# Mutating a minibinder against a bacterial nuclear transport factor 2 family protein

Target, a bacterial nuclear transport factor 2 family protein: MKKFAMCATLLFLVTACGGDRISEVESVRREIQAALDRSTQATFNEDIEAYMAELPPDFTIKDESGEEITREKQKENILRDWSVILRTLHLVQTVDSVRINNGVAIVETSQRWEREMLRPDKSGTDIVLTTQRHRETWKQHNGKWYGYDIVELGGEIFINGQPYKP

Starting binder: DDDDDEEDDEELKELLEHYLKFMNYSYGNIYIALYYIIWYLEVNPGNKKVKKAAEKILSLSPKEAKEYAKELLEELEEE

Predicted complex (target, then binder):
Amino acid sequence: MKKFAMCATLLFLVTACGGDRISEVESVRREIQAALDRSTQATFNEDIEAYMAELPPDFTIKDESGEEITREKQKENILRDWSVILRTLHLVQTVDSVRINNGVAIVETSQRWEREMLRPDKSGTDIVLTTQRHRETWKQHNGKWYGYDIVELGGEIFINGQPYKP
Amino acid sequence: DDDDDEEDDEELKELLEHYLKFMNYSYGNIYIALYYIIWYLEVNPGNKKVKKAAEKILSLSPKEAKEYAKELLEELEEE
């Protein structure tokens, strides 16, 4: 009677094995959400070093013309963008779904970003709120998940509370 | 028609320059460029050149819009 621990241990191990696949996906989702949260904070604080730390060390992406964008070019682009964003009022990035196939995570995300934008003529500012949905390709590099590609799925823009549909 | 307004051309050039400056960053940055297009449309309601270019850019794919804007800007700078 006192040796029932082996049977309970075996049953526990079978249950743990069944839960490990669910736990693995949830662990990846949690890690990706944490990476988005770090990028969100870097953007909110306009901390370029923290922003760049979330890009993969081997980062490259192609622009609309098929030209390669390097890490250095991306840094220049981010600093350019921040030069016309006086401050971020709200930014939330949310992982909506994760699927993992052959070591690649396909992630759908939602973003809501409210920022005070400098007008092109420098006469003042506008409050610009955007919503965006993305499908993102994430891969590991040295055991850490990084975003390698983003596909725009749609969004909305509001300027001073008024919707504008492109 | 030789009613080309130098102010109309300057506003068009500014729109194209701002668009191209911020559109050369495709990684999630489309909405800064879009905000600038909308702004130029709203503040230049009588500028037919701005209206035409903005509406064309908004109707095209990102790649086509970038090519269109580059070509149009080059034409303006050859003056």

All structures here are computer models, and each effect on binding is predicted by scoring them, not measured.

## Step 1: Lys21 to glutamate

Glutamate in place of Lys21, in the binder's first helix, leaves the ranking essentially unchanged. Both residues lie against target Arg80 and hydrogen-bond to it through their backbone, which may explain why reversing the charge matters so little. The starting sequence remains the working design.

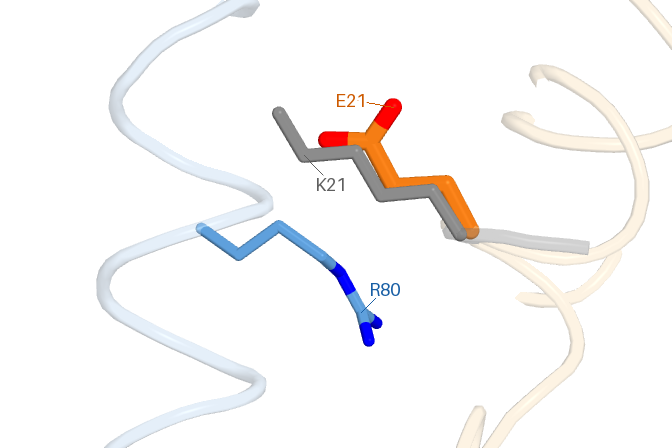
Glutamate in place of Lys21 beside target Arg80, with the old side chain gray, the new one orange and target residues blue. The close-ups each come from a single predicted structure, whose polar contacts are dashed; the text follows the consensus of the predictions, so the two can differ.

## Step 2: Tyr35 to arginine, Leu41 to alanine

With arginine in place of Tyr35 and alanine in place of Leu41, both in the second helix, the binder ranks far lower. Tyr35 had rested against target Met117, Asp126, Val128 and Ile159, hydrogen-bonding to Asp126, while Leu41 had no consistent target contact. The variant cannot be placed reliably on the target, so neither mutation can be blamed individually.

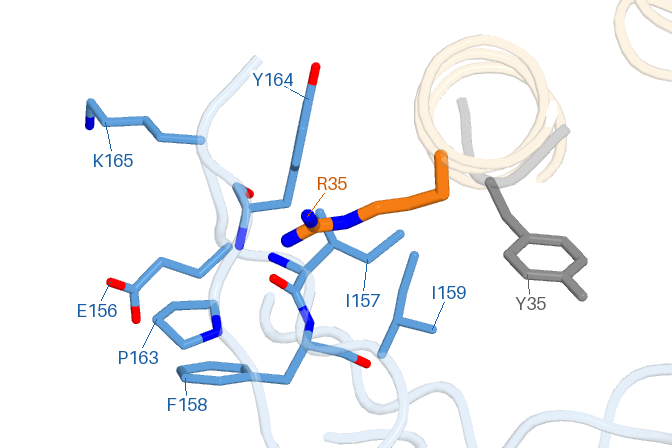
Arginine in place of Tyr35, with the variant laid onto the earlier pose near target Ile157, Ile159 and Tyr164.

## Step 3: Tyr35 to leucine

Leucine in place of Tyr35 is expected to hurt greatly. The binder shifts, and leucine meets target Ile157, Tyr164 and Pro166 instead of tyrosine's partners. Binder Lys21 also loses its bond to target Arg80. Hydrophobicity alone seems insufficient at position 35.

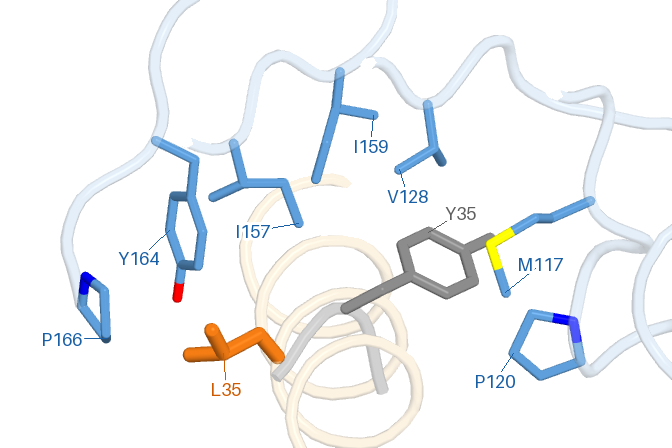
Leucine in place of Tyr35, with target Met117, Ile157, Tyr164 and Pro166.

## Step 4: Tyr35 to histidine

Histidine in place of Tyr35 is also far inferior by the score. It retains the hydrogen bond to target Asp126 and still touches Val128 and Ile159, but no longer covers Met117. The smaller, more polar ring probably fills this largely nonpolar site poorly. Tyrosine stays.

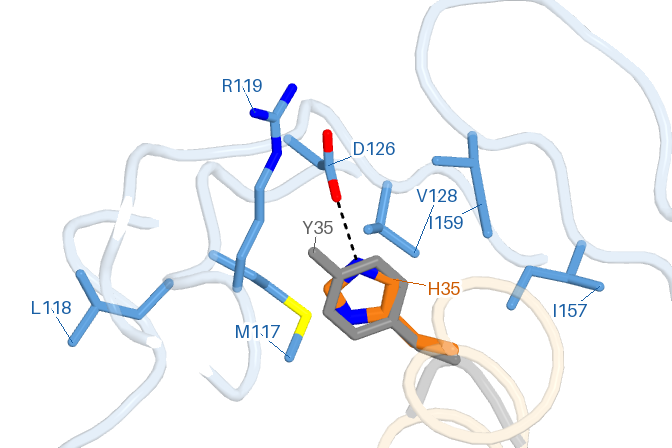
Histidine in place of Tyr35, with target Met117, Asp126, Val128 and Ile159.

## Step 5: Lys63 to histidine

Histidine in place of Lys63, in the fourth helix, ranks about level with the working design. Lysine leaned on target Glu64; histidine does too, adding a hydrogen bond to its backbone and contact with Ser65. These additions on a polar target loop bring no evident gain, and lysine is retained.

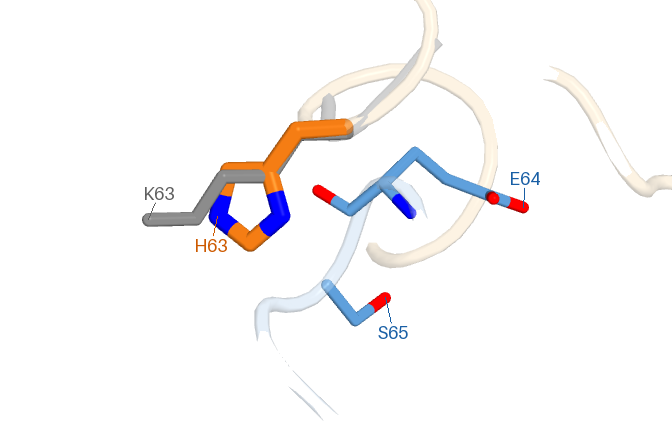
Histidine in place of Lys63, beside target Glu64 and Ser65.

## Step 6: Tyr25 to proline

Proline in place of Tyr25, in the loop between the first two helices, ranks higher and enters the working design. Tyrosine only grazed target Gln74 and Asn77, whereas proline sits against Glu64. Nearby, binder Tyr27 leaves target Ile61 and Ile150 for Asn77 and Ile78, and binder Phe22 gains contact with target Asp81. Proline restricts the backbone, so the benefit may come from setting the loop's shape.

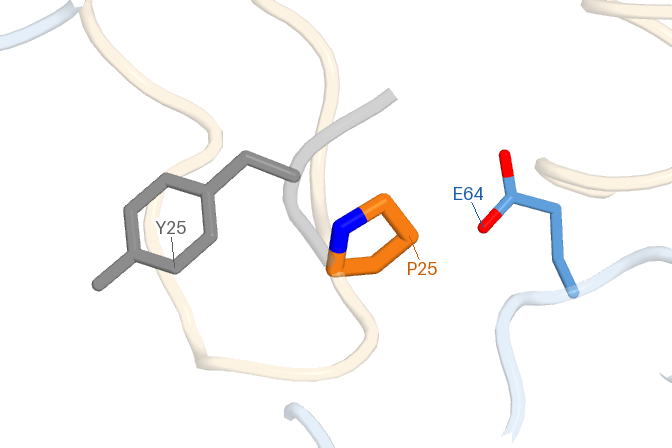
Proline in place of Tyr25 near target Glu64, with the old binder laid onto the new pose.

## Step 7: Tyr27 to leucine, Tyr31 to histidine

Leucine in place of loop residue Tyr27, with histidine in place of Tyr31 in the second helix, makes no appreciable difference to the score. Leucine gives up hydrogen bonds to target Arg80 and Asp81 but finds nonpolar company in Phe59, Ile61 and Ile69. Tyr31 had lain across target Thr130, Gln132 and Gly155 through Ile157, bonding to the Glu156 backbone. Histidine keeps Thr130, touches Trp113 and hydrogen-bonds to Arg115. Gains may offset losses, and neither mutation is adopted.

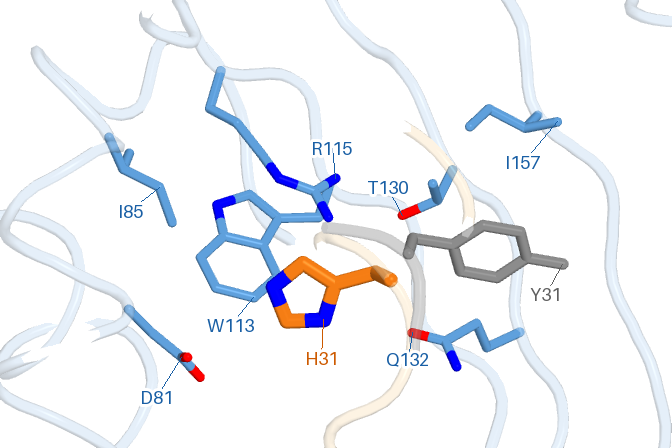
Histidine in place of Tyr31, with target Trp113, Arg115, Thr130 and Gln132.

## Step 8: Tyr31 to serine, Trp39 to arginine

Serine in place of Tyr31 and arginine in place of Trp39, both in the second helix, together rank far lower. Serine bonds to target Arg115 and touches Thr130, but covers little of tyrosine's former surface. Trp39 had rested on target Pro120 and Asp121; arginine keeps Pro120 and forms a salt bridge with Asp126, yet approaches the like-charged Arg119. Lost packing, charge repulsion or both could be responsible.

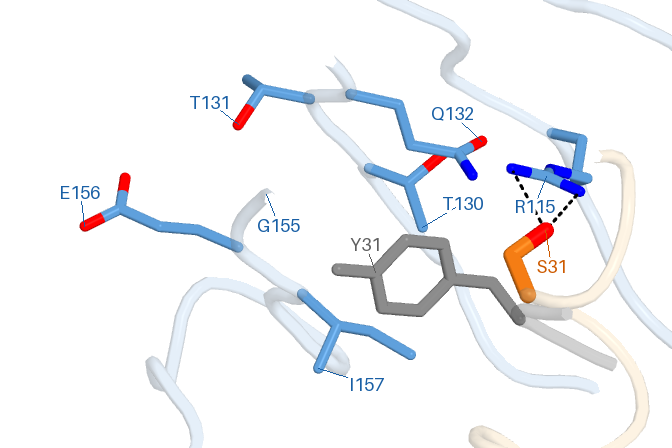
Serine in place of Tyr31, with target Arg115, Thr130, Gln132 and Ile157.

## Step 9: Tyr27 to serine, Asn29 to tryptophan

Two loop mutations, serine in place of Tyr27 and tryptophan in place of Asn29, are jointly inferior by the score. Serine merely brushes target Gln74 and Ile150, abandoning tyrosine's bonds to Arg80 and Asp81. Tryptophan reaches target Trp113 but forfeits asparagine's hydrogen bond to Asp81. That leaves the target's carboxylate without either polar partner, a plausible cost. The pair is dropped.

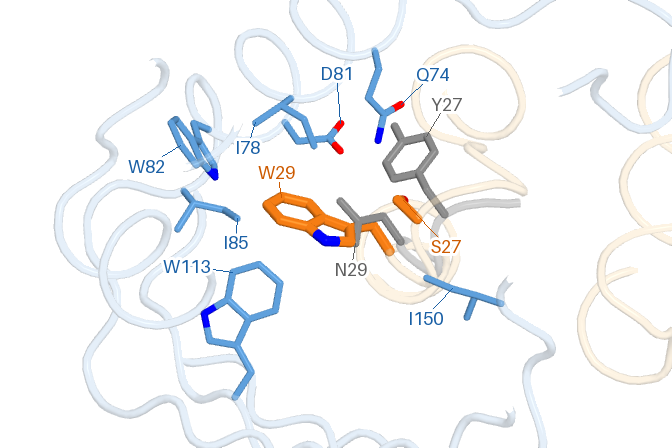
Serine in place of Tyr27 and tryptophan in place of Asn29, with target Gln74, Asp81, Trp113 and Ile150.

## Step 10: Asn24 to arginine, Tyr27 to serine

Arginine in place of Asn24, in the same loop, and serine in place of Tyr27 are together expected to help, and both join the working design. Asparagine scarcely reached target Arg80 and Asp81; the longer arginine lies along Asn77 and forms a salt bridge with Asp81. Ser27 again makes little contact and binder Asn29 loses its bond to target Asp81, while binder Ser26 gains one to target Glu64. The contrast with step 9 suggests that Asp81 benefits from a replacement partner, though neither mutation is tested alone.

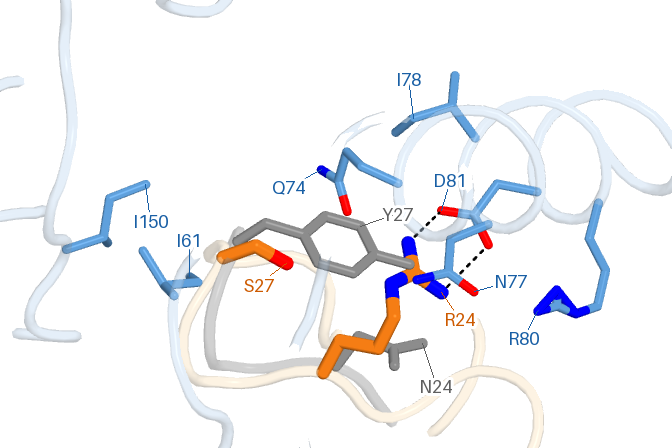
Arginine in place of Asn24 and serine in place of Tyr27, with target Gln74, Asn77, Arg80 and Asp81.

## Step 11: Arg24 to lysine

Lysine in place of Arg24 ranks lower. It still touches target Asn77, but the salt bridge to Asp81 disappears. Positive charge alone appears inadequate: arginine's longer reach and broad guanidinium group probably suit this carboxylate better, and arginine stays.

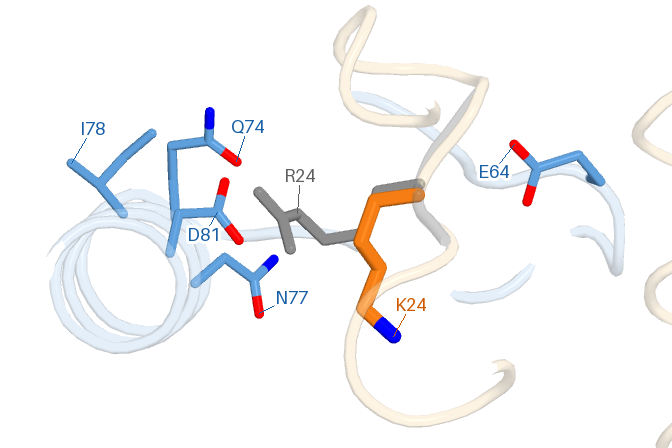
Lysine in place of Arg24, with target Asn77 and Asp81.

## Step 12: Tyr31 to arginine, Tyr35 to phenylalanine

The combination of arginine in place of Tyr31 and phenylalanine in place of Tyr35 is expected to hurt. Arginine forms a salt bridge with target Glu152 but loses Ile157 and the hydrogen bonds to the Thr131 and Glu156 backbones. Phenylalanine preserves tyrosine's packing partners, yet has no hydroxyl to offer target Asp126. Either loss could explain the decline, and both tyrosines remain.

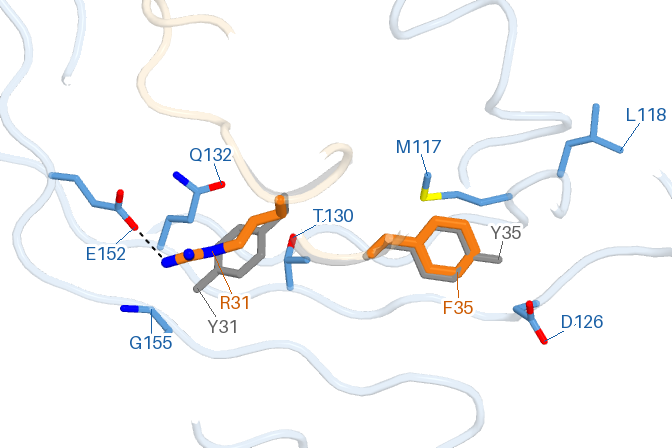
Arginine in place of Tyr31 and phenylalanine in place of Tyr35, with target Met117, Asp126, Gln132 and Glu152.

## Step 13: Tyr40 to phenylalanine

Phenylalanine in place of Tyr40, in the second helix, scores about the same and is not adopted. Neither ring makes lasting contact with the target in this design. Binder Tyr31 loses its contacts with target Glu156 without an evident penalty, suggesting that these are not decisive alone.

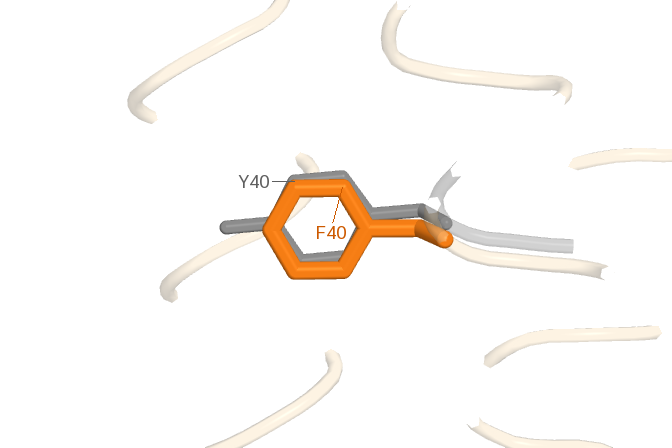
Phenylalanine in place of Tyr40, with no target residue close enough to be drawn.

## Step 14: Gly28 to serine, Tyr31 to glutamine

With serine in place of loop residue Gly28 and glutamine in place of Tyr31, the design is far inferior by the score. Glycine's backbone hydrogen bond to target Gln132 is lost, and serine only skims Gln132 and His134. Glutamine keeps target Thr130 and Gln132 and bonds to Glu152, but leaves Gly155 through Ile157. The loop may need glycine's backbone freedom, or the target's strands a ring; this pair cannot distinguish the two.

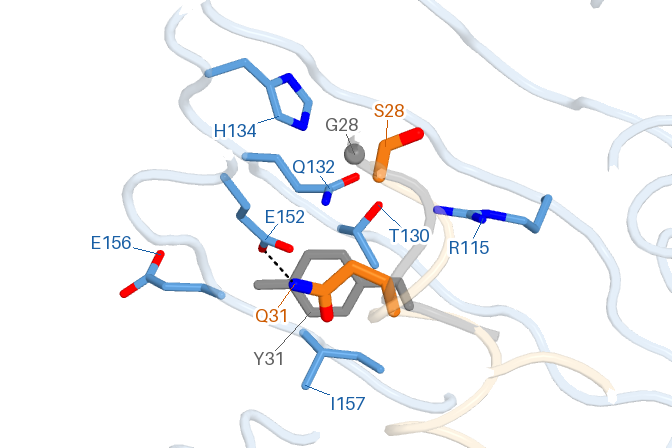
Serine in place of Gly28 and glutamine in place of Tyr31, with target Thr130, Gln132, His134 and Glu152.

## Step 15: Tyr35 to methionine

Methionine in place of Tyr35 ranks far lower. It makes only glancing contact with target Ile157 and retains none of tyrosine's partners, while binder Ile38 loses its own contact with Ile157. A flexible nonpolar chain apparently cannot substitute for a broad ring with a polar tip.

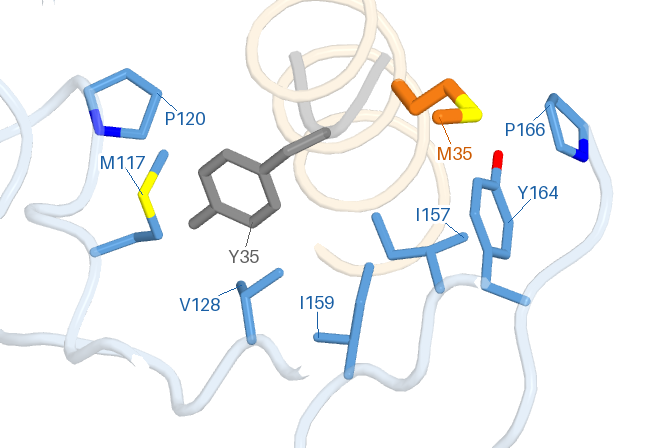
Methionine in place of Tyr35, with target Met117, Val128, Ile157 and Ile159.

## Step 16: Ile32 to lysine, Pro62 to glutamate

Lysine in place of Ile32, in the second helix, and glutamate in place of Pro62, in the fourth, are expected to hurt severely. Lysine forms a salt bridge with target Asp81 but surrenders isoleucine's packing against Val84, Ile85 and Met117. Proline hardly touched target Glu152, whereas glutamate brings negative charge close to both Glu152 and Glu64. Binder Ser26 also loses its bonds to target Glu64. Lost nonpolar contact and repulsion may both contribute, and the pair is discarded.

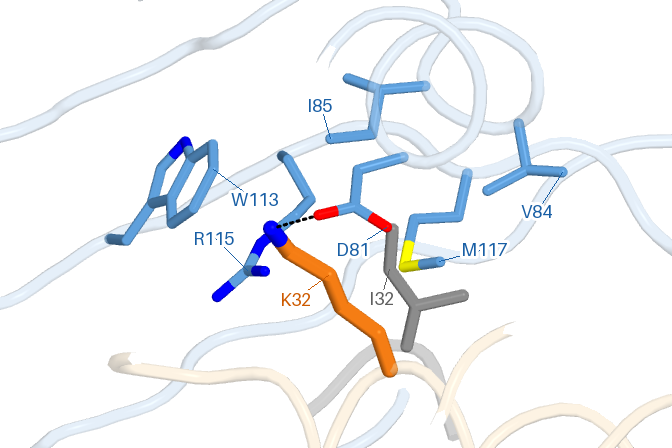
Lysine in place of Ile32, with target Asp81, Val84, Ile85 and Met117.

## The resulting design

The best design is that of step 10, carrying Arg24, Pro25 and Ser27. It ranks higher than the starting binder, and its interface is predicted with confidence.

Final binder: DDDDDEEDDEELKELLEHYLKFMRPSSGNIYIALYYIIWYLEVNPGNKKVKKAAEKILSLSPKEAKEYAKELLEELEEE

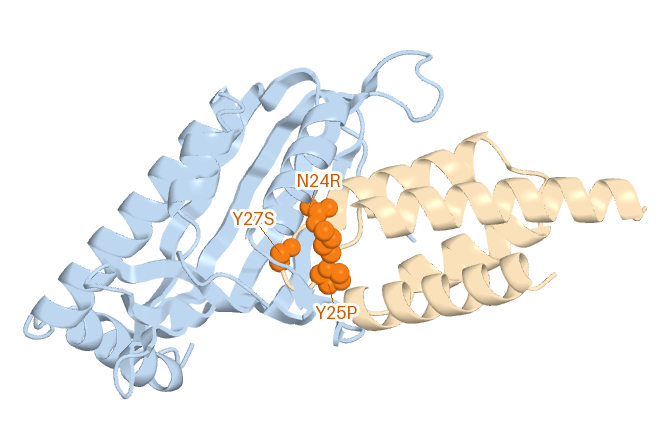
The whole final complex, with the target pale blue, the binder pale orange and side chains that differ from the start as orange spheres.

## What the predictions favor

The clearest preference is for tyrosine at binder position 35, covering target Met117, Val128 and Ile159 while hydrogen-bonding to Asp126. Leucine, histidine and methionine are each predicted to weaken binding greatly.

The rest of the second helix supplies broad packing: Tyr31 across the target's strands, Ile32 against target Val84, Ile85 and Met117, Ile38 against target Ile157, Ile159 and Tyr164, and Trp39 on target Pro120. Evidence for positions 31, 32 and 39 comes only from paired mutations, and histidine at 31 is tolerated alongside Leu27.

In the binder's loop, the predictions favor proline at 25 and arginine over lysine at 24, facing target Asp81. Small Ser27 is accommodated alongside Arg24, and Gly28 is prudent to keep for its backbone bond to target Gln132. Binder positions 21, 40 and 63 tolerate the substitutions tried.

The models argue against trading nonpolar or aromatic packing for a new salt bridge, and suggest avoiding positive charge near target Arg119 or negative charge near target Glu64 and Glu152.